# Antibody Fv design against a UPF0033 domain-containing protein

The target is a UPF0033 domain-containing protein from Alphaproteobacteria.

Target sequence (residues cited without a prefix): MIEEHDFIGLKCPLPVLKAKRVLKNLIKGKKVTFISDDPASPIDFTHFSENEGYEISIKSTSKGIHYFTMYKNET

Starting Fv (heavy chain H: and light chain L:, each numbered sequentially): VH: EVQLVESGGGLVQPGRSLRLSCTTSGFTFSDYLISWFRQAPGKGLEWVGFIWPKFKGSTAEYAAFVKGRFTISRDDSRSIAYLQMTSLKPEDTAVYYCSRIKYYDLYFDYWGQGTLVTVSS VL: DILMTQTPLSLSVTPGQPASISCKSSQSYLERYGIDELYWYLQKPGQSPQLLIYEVSNRFSGVPERFSGSGSGTDFTLKIRRVEAEDVGVYYCMQTNLVPYTFGQGTKVEIK

A model of the two together, with the target as the first chain:
């Protein structure tokens, strides 16, 4: 099962900041999902993933819940 | 080495305006949020406001006491942040500090030396 | 707004003895989240603030091991295991969970 972190209710920049702390210790290749309802989170997570070299998949619901699944390749 | 240097403080009469500068070096300024703090003589620290990094649109947020009188801006090409103060009051008398946060880290690790603003008739 | 209350406001300590400073927030960040963006700063006489502890308990680079932070929820503590002369100044806690960012009133630490 993919490890999940529920950040619903947290406001920018806290979702991506807390995600960074989780990802800092993540074993390369392992996936983790972050959940946020902050409208700023997709921009924040995309920017962070590009800068730090993480792969990211984003799924959003019609109610504004965002699921960010992230991992870092072992290369 | 990381440096932040505040400048532009001085003695000013109530109702007047003053612009403070936070001149920075030693880091990638565009990645950082810049915050202003103040400390009245003999008093504690107080948050004034901050300005978001460029990728967040360089917008600013302020403490309630500002009430539209102060404007924070940034010039990423020069690595300088500004605090434009208008309608100054005696209670705005303080040492003003700038500090940085990297956007994904919410701690102010380096502070300038401060610049004194005295609002007195 | 989240109010931060420090106690004591003043401490006089013999060199080599421990010191402890309390910081309490007026509320949690959210129902299921306590304050966790909690920082400790030292302002030495005539100087600007310097970061000691970030995220409740992490020592900033170059901060001596005699400083430690702890706490959760709304209650936080900074401890100095053995106070040295260079530790004099005013200690502030600060939260950044919620705008406006707010400081405690400060705790002045002196050597007696």
């Amino acid at each position: 099962m993919i490890e999940e972190h529920d950040f619903i209710g947290l406001k920018c920049p806290l979702p991506v900041l807390k995600a960074k702390r989780v990802l800092k210790n993540l074993i390369k290749g392992k996936k983790v999902t972050f959940i946020s309802d902050d409208p700023a989170s997709p921009i924040d997570f995309t920017h962070f993933s590009e800068n730090e070299g993480y792969e990211i998949s984003i799924k959003s619901t019609s109610k504004g819940i965002h699921y960010f699944t992230m991992y870092k390749n072992e290369t | 080495e990381v440096q932040l240097v505040e400048s532009g403080g001085g003695l000013v009469q109530p109702g007047r305006s003053l612009r403070l500068s936070c001149t920075t070096s030693g880091f990638t300024f565009s990645d950082y949020l810049i915050s202003w703090f103040r400390q009245a003589p003999g008093k504690g620290l107080e948050w004034v406001g901050f300005i978001w990094p460029k990728f967040k649109g360089s917008t600013a947020e302020y403490a309630a006491f500002v009430k539209g009188r102060f404007t924070i801006s940034r010039d990423d090409s020069r690595s300088i942040a500004y605090l434009q103060m208008t309608s100054l009051k005696p209670e705005d008398t303080a040492v003003y500090y700038c500090s940085r946060i990297k956007y994904y880290d919410l701690y102010f690790d380096y502070w300038g030396q401060g610049t004194l603003v005295t609002v007195s008739s | 707004d989240i109010l931060m209350t420090q106690t004591p406001l003043s401490l006089s300590v013999t060199p080599g003895q421990p010191a402890s400073i309390s910081c309490k927030s007026s509320q949690s960040y959210l129902e299921r989240y306590g304050i966790d963006e909690l920082y400790w700063y030292l302002q030495k006489p005539g100087q600007s603030p310097q970061l000691l502890i970030y995220e409740v308990s992490n020592r900033f680079s170059g901060v001596p091991e005699r400083f430690s932070g702890s706490g959760s929820g709304t209650d936080f503590t900074l401890k100095i295991r053995r106070v040295e002369a260079e530790d004099v100044g005013v200690y502030y806690c600060m939260q950044t969970n919620l705008v406006p960012y707010t400081f405690g009133q400060g705790t002045k630490v002196e050597i007696k």

Every structure and effect described here is predicted, and none rests on a binding measurement.

## Round 1: H:F108A and L:Y33F

H:F108A with L:Y33F is called better for predicted binding. In CDR-L1, L:Tyr33 lies against Leu10 and hydrogen-bonds to the backbone of Asp6. Phenylalanine keeps the Leu10 contact but lacks the hydroxyl for that bond. The salt bridge from L:Glu37 to Lys18 also disappears. Position H:108, in CDR-H3, has no consistent target contact as either residue.

The ring at L:33 seems to matter more than its hydroxyl, which suits a nonpolar neighbor like Leu10. The lost bonds do not explain a gain, however, and neither substitution can be credited alone. Both enter the current lead.

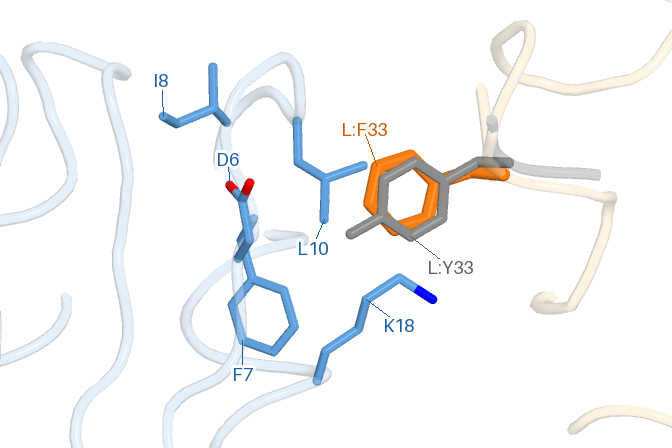
L:Y33F beside Asp6, Phe7, Leu10 and Lys18, with the old side chain in gray, the new one in orange and target residues in blue. These views use one predicted model apiece and draw its polar contacts as dashes; the text follows the consensus of the predictions, so the two can differ.

## Round 2: H:W52Y and L:I35L

Once H:W52Y and L:I35L are adopted, the binder is predicted to hold the target more tightly. H:Trp52 in CDR-H2 rests against Pro13, whereas the smaller tyrosine makes no lasting contact. Position L:35 in CDR-L1 makes none before or after.

The other changes involve H:Tyr104 in CDR-H3. It gains contact with Asp44 and a backbone hydrogen bond to Lys20, while giving up its packing against His47 and its bond to the Phe48 backbone. The benefit may be indirect, through the seating of this loop. Both substitutions are carried forward.

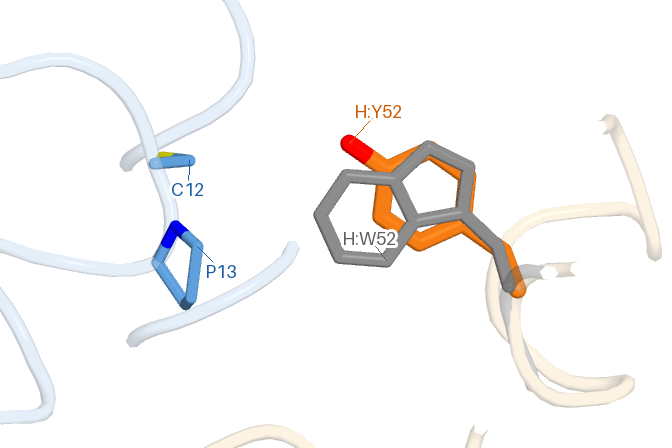
H:W52Y near target residues Cys12 and Pro13.

## Round 3: H:Y103D and H:Y104S

The binder bearing H:Y103D and H:Y104S is expected to engage the target far less tightly than the current lead does. In the lead, H:Tyr103 lies against Pro13 and Asp44 and hydrogen-bonds to Asp44. H:Tyr104 touches Pro13, Val16, Asp44 and Phe48, with hydrogen bonds to Lys20, His47 and the Asp44 backbone.

The variant cannot be placed reliably on the target, so its contacts are unknown. Removing both CDR-H3 rings probably strips away much of the buried surface, and aspartate would bring a negative charge close to Asp44. The lead is unchanged.

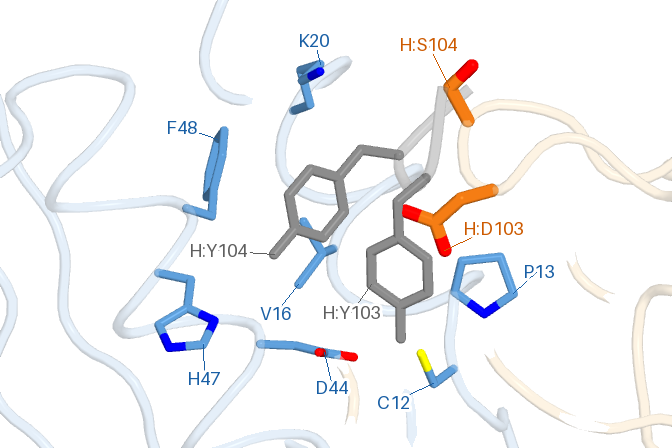
H:Y103D and H:Y104S with target residues including Pro13, Val16, Asp44, His47 and Phe48.

## Round 4: H:Y103K and L:R32H

Under H:Y103K and L:R32H, the modelled interface becomes much weaker. No dependable binding pose emerges. Lysine could in principle pair with Asp44, but it lacks the flat face that H:Tyr103 presents to Pro13.

In the lead's CDR-L1, L:Arg32 forms a salt bridge with Asp6 and hydrogen-bonds to the backbones of Asp6 and Ile8. Histidine is shorter and mostly neutral, so it is unlikely to reproduce that network. Either substitution could account for the decline, and neither is kept.

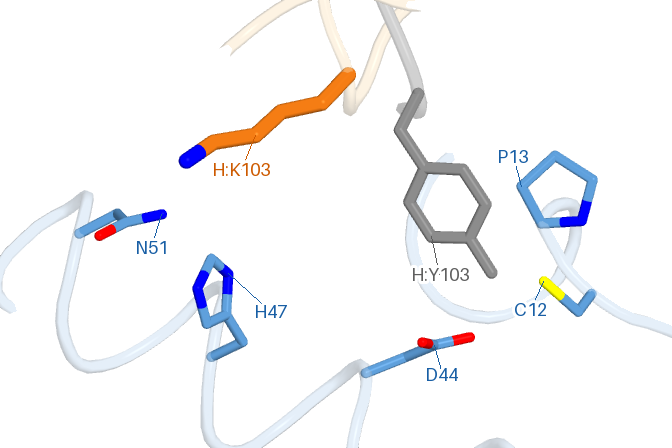
H:Y103K with target residues Cys12, Pro13, Asp44, His47 and Asn51.

## Round 5: H:Y103N and L:Y29T

Relative to the current lead, H:Y103N with L:Y29T makes the predicted interaction far weaker. H:Asn103 only grazes Pro13 and Asp44, and the tyrosine's hydrogen bond is gone. In CDR-L1, L:Tyr29 covers Leu10 and Leu14 and bonds to the Lys11 backbone, while threonine keeps none of these contacts.

New contacts elsewhere, including H:Phe55 with Ile43 and L:Glu37 with Leu14, do not compensate. Both replacements can form hydrogen bonds, but they appear too short to reach the tyrosines' partners. The lead stands.

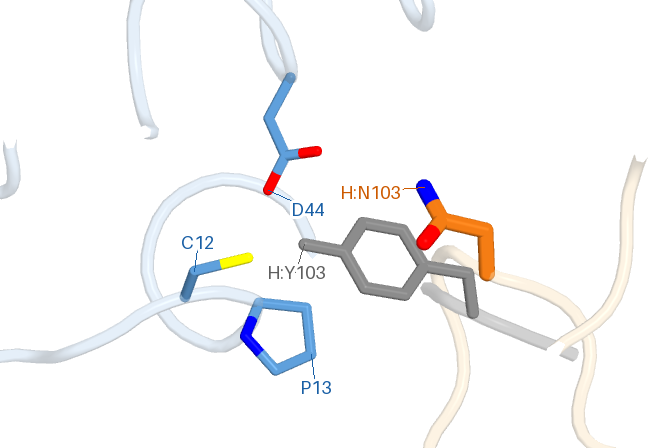
H:Y103N beside target residues Cys12, Pro13 and Asp44.

## Round 6: H:F55T and L:R32E

H:F55T with L:R32E is called far worse for predicted binding. The model finds no trustworthy arrangement of the complex. H:Phe55 in CDR-H2 normally leans against His47 on a target helix, a contact that the small threonine would struggle to make.

Glutamate at L:32 reverses the charge facing Asp6 and cannot donate arginine's hydrogen bonds to the target backbone. Repulsion is plausible, though its share of the loss cannot be separated from that of the missing ring. Both substitutions are dropped.

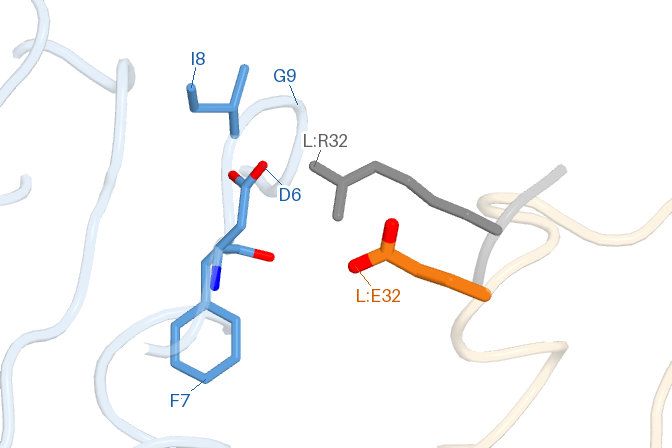
L:R32E, overlaid on the lead's pose, with target residues Asp6, Phe7, Ile8 and Gly9.

## Round 7: H:F55L and L:F33P

Once H:F55L and L:F33P are introduced, the binder is predicted to hold the target much more loosely. H:Leu55 loses the His47 contact. L:Phe33 nestles against Phe7, Leu10 and Lys18 in the lead, but proline engages none of them and may also distort CDR-L1.

The binder shifts on the target. H:Tyr52 picks up Cys12 and H:Lys56 bonds to His47, while H:Tyr104 loses its packing against Asp44 and Phe48 and its bond to His47. The two phenylalanines may help hold the Fv in register. The lead keeps both.

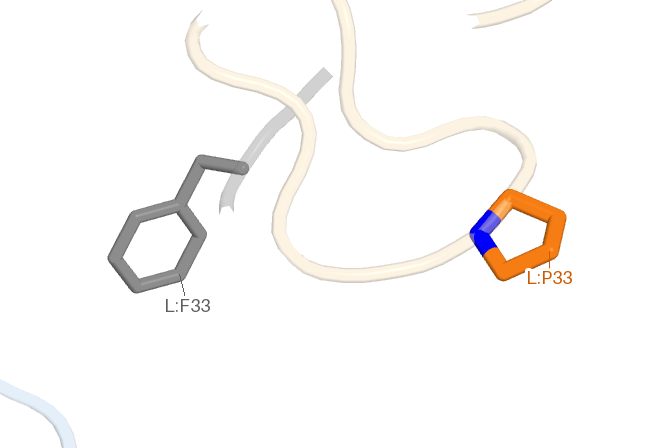
L:F33P, with the earlier binder overlaid on the variant's pose and no target residue near enough to draw.

## Round 8: H:D105T and L:F33L

The binder bearing H:D105T and L:F33L is expected to engage the target far less tightly than the current lead does. H:Asp105 in CDR-H3 forms a salt bridge with Lys20, whereas neutral threonine merely brushes Leu17 and Lys20. L:Leu33 retains Leu10 but loses Phe7 and Lys18.

Added contacts from L:Leu30 to Leu10 and from L:Glu37 to Leu14 do not offset this. Leucine seems to fill the site less completely than an aromatic ring, although the lost charge may also contribute. Neither substitution is retained.

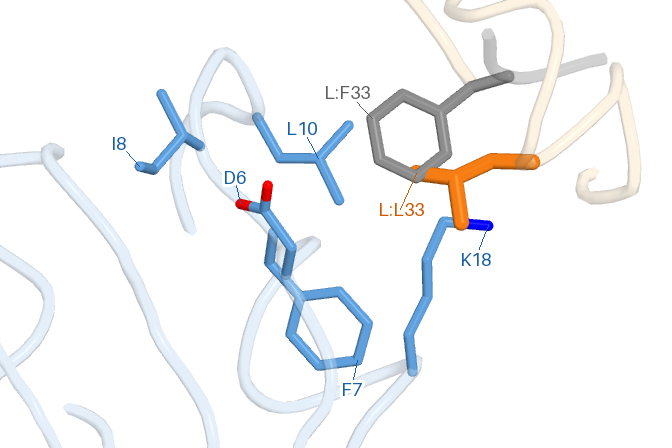
L:F33L among target residues Asp6, Phe7, Ile8, Leu10 and Lys18.

## Round 9: H:S58N

Under H:S58N, the modelled interface becomes neither appreciably stronger nor weaker. This CDR-H2 position has no persistent target contact as serine or asparagine. Exchanging small polar residues away from the binding surface would be expected to matter little. The lead keeps serine.

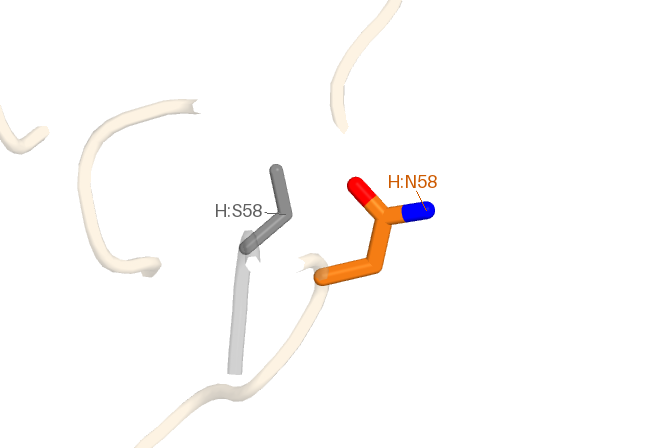
H:S58N, with no target residue close enough to be shown.

## Round 10: H:K102G

Relative to the current lead, H:K102G makes the predicted interaction stronger. Neither lysine nor glycine at this CDR-H3 position contacts the target consistently, but nearby H:Tyr104 changes partners. It regains packing against His47 and the bond to the Phe48 backbone, while releasing Asp44 and Lys20.

Glycine may let the loop settle more comfortably, or removing a positive charge may help near a target rich in lysine and arginine. This largely reverses the rearrangement in round 2, which also accompanies a gain, so neither arrangement of H:Tyr104 is clearly superior. H:K102G joins the lead.

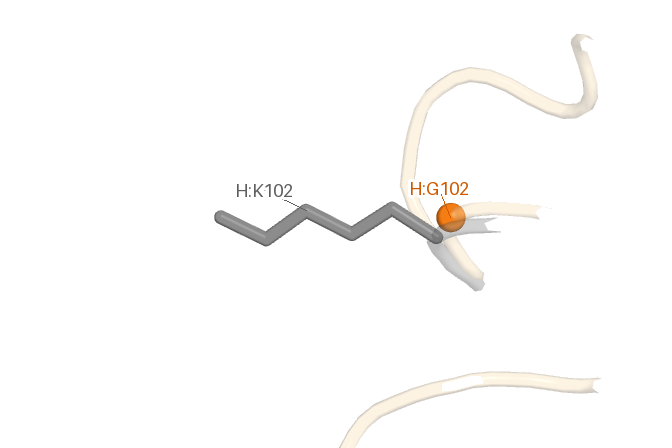
H:K102G in CDR-H3, with no target residue within drawing range.

## Round 11: H:F55G and L:Y29F

H:F55G with L:Y29F is called far worse for predicted binding. The variant yields no credible pose. Glycine removes the whole side chain that meets His47 and makes CDR-H2 more flexible.

Phenylalanine at L:29 could still cover Leu10 and Leu14, but it has no hydroxyl to offer the Lys11 backbone. Because H:Phe55 is lost at the same time, this round cannot establish whether that hydroxyl is needed. The lead is unchanged.

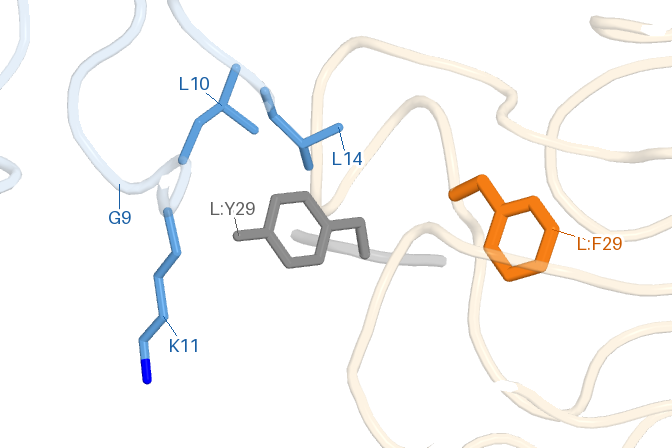
L:Y29F, superposed on the lead's pose, with target residues Gly9, Leu10, Lys11 and Leu14.

## Round 12: H:L33I and H:Y107R

Once H:L33I and H:Y107R are adopted, the binder is predicted to grip the target more tightly. Neither H:33 in CDR-H1 nor H:107 in CDR-H3 makes sustained contact with the target before or after, so the contacts do not explain the gain. A change in how the loops are supported is possible, but cannot be assigned to either substitution. Both pass into the lead.

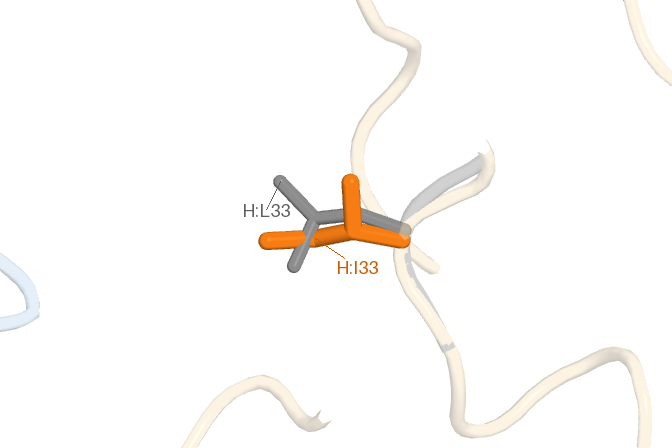
H:L33I in CDR-H1, with no target residue near enough to appear.

## Round 13: H:F55L

The binder bearing H:F55L alone is expected to engage the target far less tightly than the current lead does. H:Phe55 now spans Ile43 and His47, while leucine only skims His47. H:Tyr104 loses its bonds to His47 and the Phe48 backbone, and L:Tyr29 loses its bond to the Lys11 backbone. New contacts, including H:Lys56 with His47 and H:Tyr104 with the Asp44 backbone, do not make up the difference.

This round isolates a substitution from round 7 and shows that hydrophobicity alone is insufficient in the model. A broad, flat ring probably suits this helix surface, consistent with the losses in the threonine and glycine variants. Phenylalanine stays.

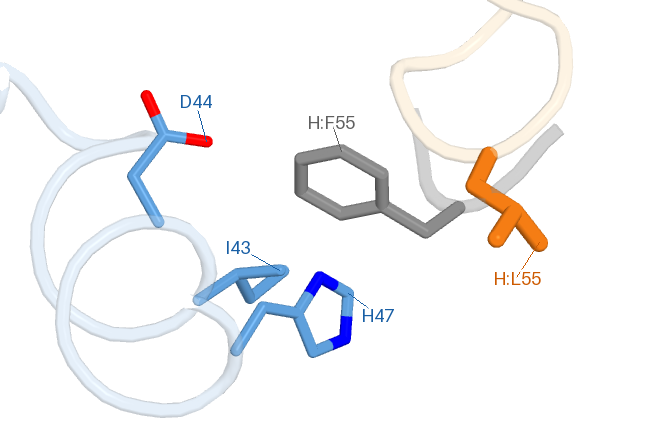
H:F55L against target residues Ile43, Asp44 and His47.

## Round 14: H:D105E and H:L106Q

Under H:D105E and H:L106Q, the modelled interface becomes weaker. In the current lead, H:Asp105 makes only marginal contact with Leu17 and Arg21, and the longer glutamate restores a salt bridge to Lys20. H:Gln106 meets Pro13 and Leu17 just as leucine does. H:Tyr104 also gains a backbone bond to Lys20, and L:Phe33 gains contact with Lys18.

The added contacts therefore do not predict the outcome. One possible reason is that burying a polar amide against Pro13 and Leu17 costs more than the salt bridge returns, but the substitutions are not tested separately. Neither is kept.

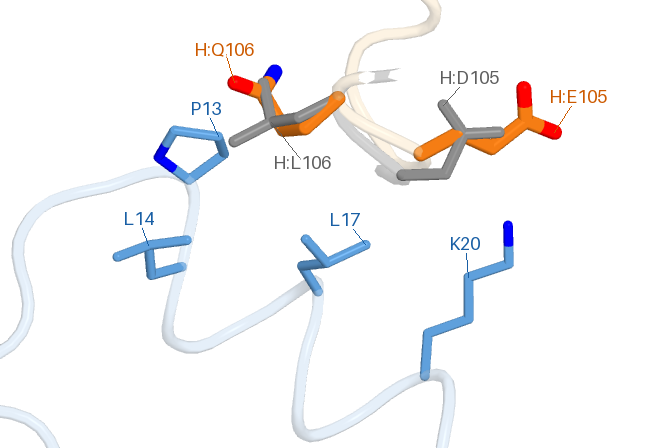
H:D105E and H:L106Q with target residues Pro13, Leu14, Leu17 and Lys20.

## Round 15: H:Y104D and L:D36G

Relative to the current lead, H:Y104D with L:D36G makes the predicted interaction far weaker. The complex no longer adopts a well-defined pose. H:Tyr104 fits against Val16, His47 and Phe48, bonding to His47 and the Phe48 backbone. Aspartate would put a short, charged group in that largely nonpolar site and, like serine in round 3, probably leave it unfilled.

Glycine at L:36 also removes the CDR-L1 salt bridge to Lys18. Both changes may contribute, and the lead is retained.

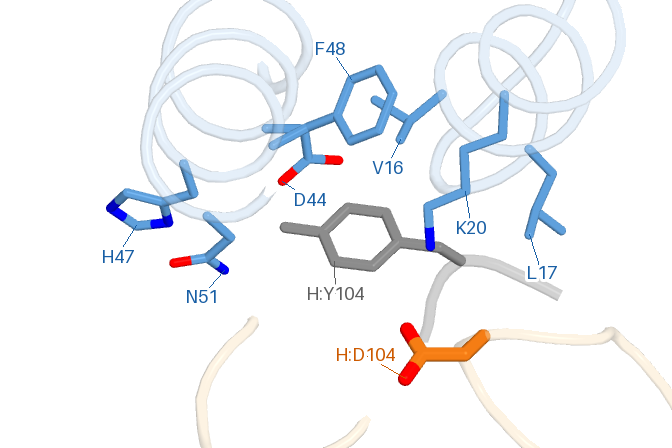
H:Y104D with target residues including Val16, Lys20, Asp44, His47 and Phe48.

## The resulting design

The best design is the lead from round 12, carrying H:L33I, H:W52Y, H:K102G, H:Y107R, H:F108A, L:Y33F and L:I35L. Its predicted binding is far better than that of the starting Fv, and its interface is modelled with confidence.

Final sequence: VH: EVQLVESGGGLVQPGRSLRLSCTTSGFTFSDYIISWFRQAPGKGLEWVGFIYPKFKGSTAEYAAFVKGRFTISRDDSRSIAYLQMTSLKPEDTAVYYCSRIGYYDLRADYWGQGTLVTVSS VL: DILMTQTPLSLSVTPGQPASISCKSSQSYLERFGLDELYWYLQKPGQSPQLLIYEVSNRFSGVPERFSGSGSGTDFTLKIRRVEAEDVGVYYCMQTNLVPYTFGQGTKVEIK

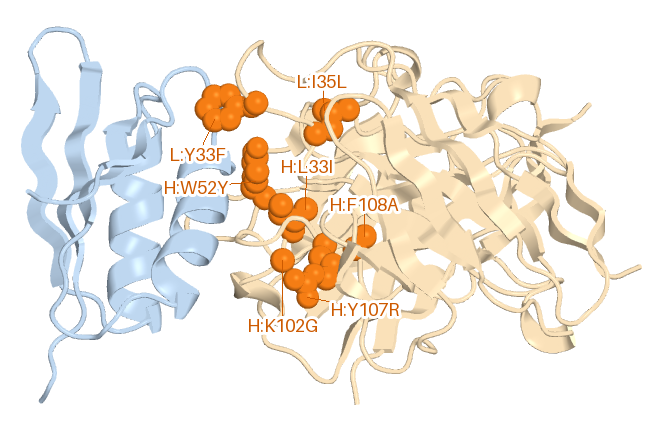
The whole final complex, with the target in pale blue, the binder in pale orange and side chains that differ from the start as orange spheres.

## What the target wants from a binder

On the heavy chain, the predictions favor aromatic side chains: H:Phe55 against Ile43 and His47, H:Tyr103 against Pro13 and Asp44, and H:Tyr104 against Val16, His47 and Phe48. Both tyrosines also supply hydrogen bonds. Nonpolar H:Leu106 appears to suit Pro13 and Leu17. On the light chain, they favor rings around Leu10, with L:Tyr29 also reaching Leu14 and the Lys11 backbone, and L:Phe33 reaching Phe7.

Complementary charges complete the modelled interface. L:Arg32 pairs with Asp6, H:Lys56 with Asp44, L:Asp36 with Lys18, and L:Glu37 and L:Glu55 with Arg21. Of these, only L:32 and L:36 are varied, always alongside another substitution.

The predictions argue against replacing the contacting rings with small, aliphatic or charged residues, and against removing or reversing the charge at L:32. That evidence is firmest at H:55, where a single substitution is tested. They favor preserving this contact surface while varying positions that do not directly touch the target, as glycine at H:102 shows most clearly.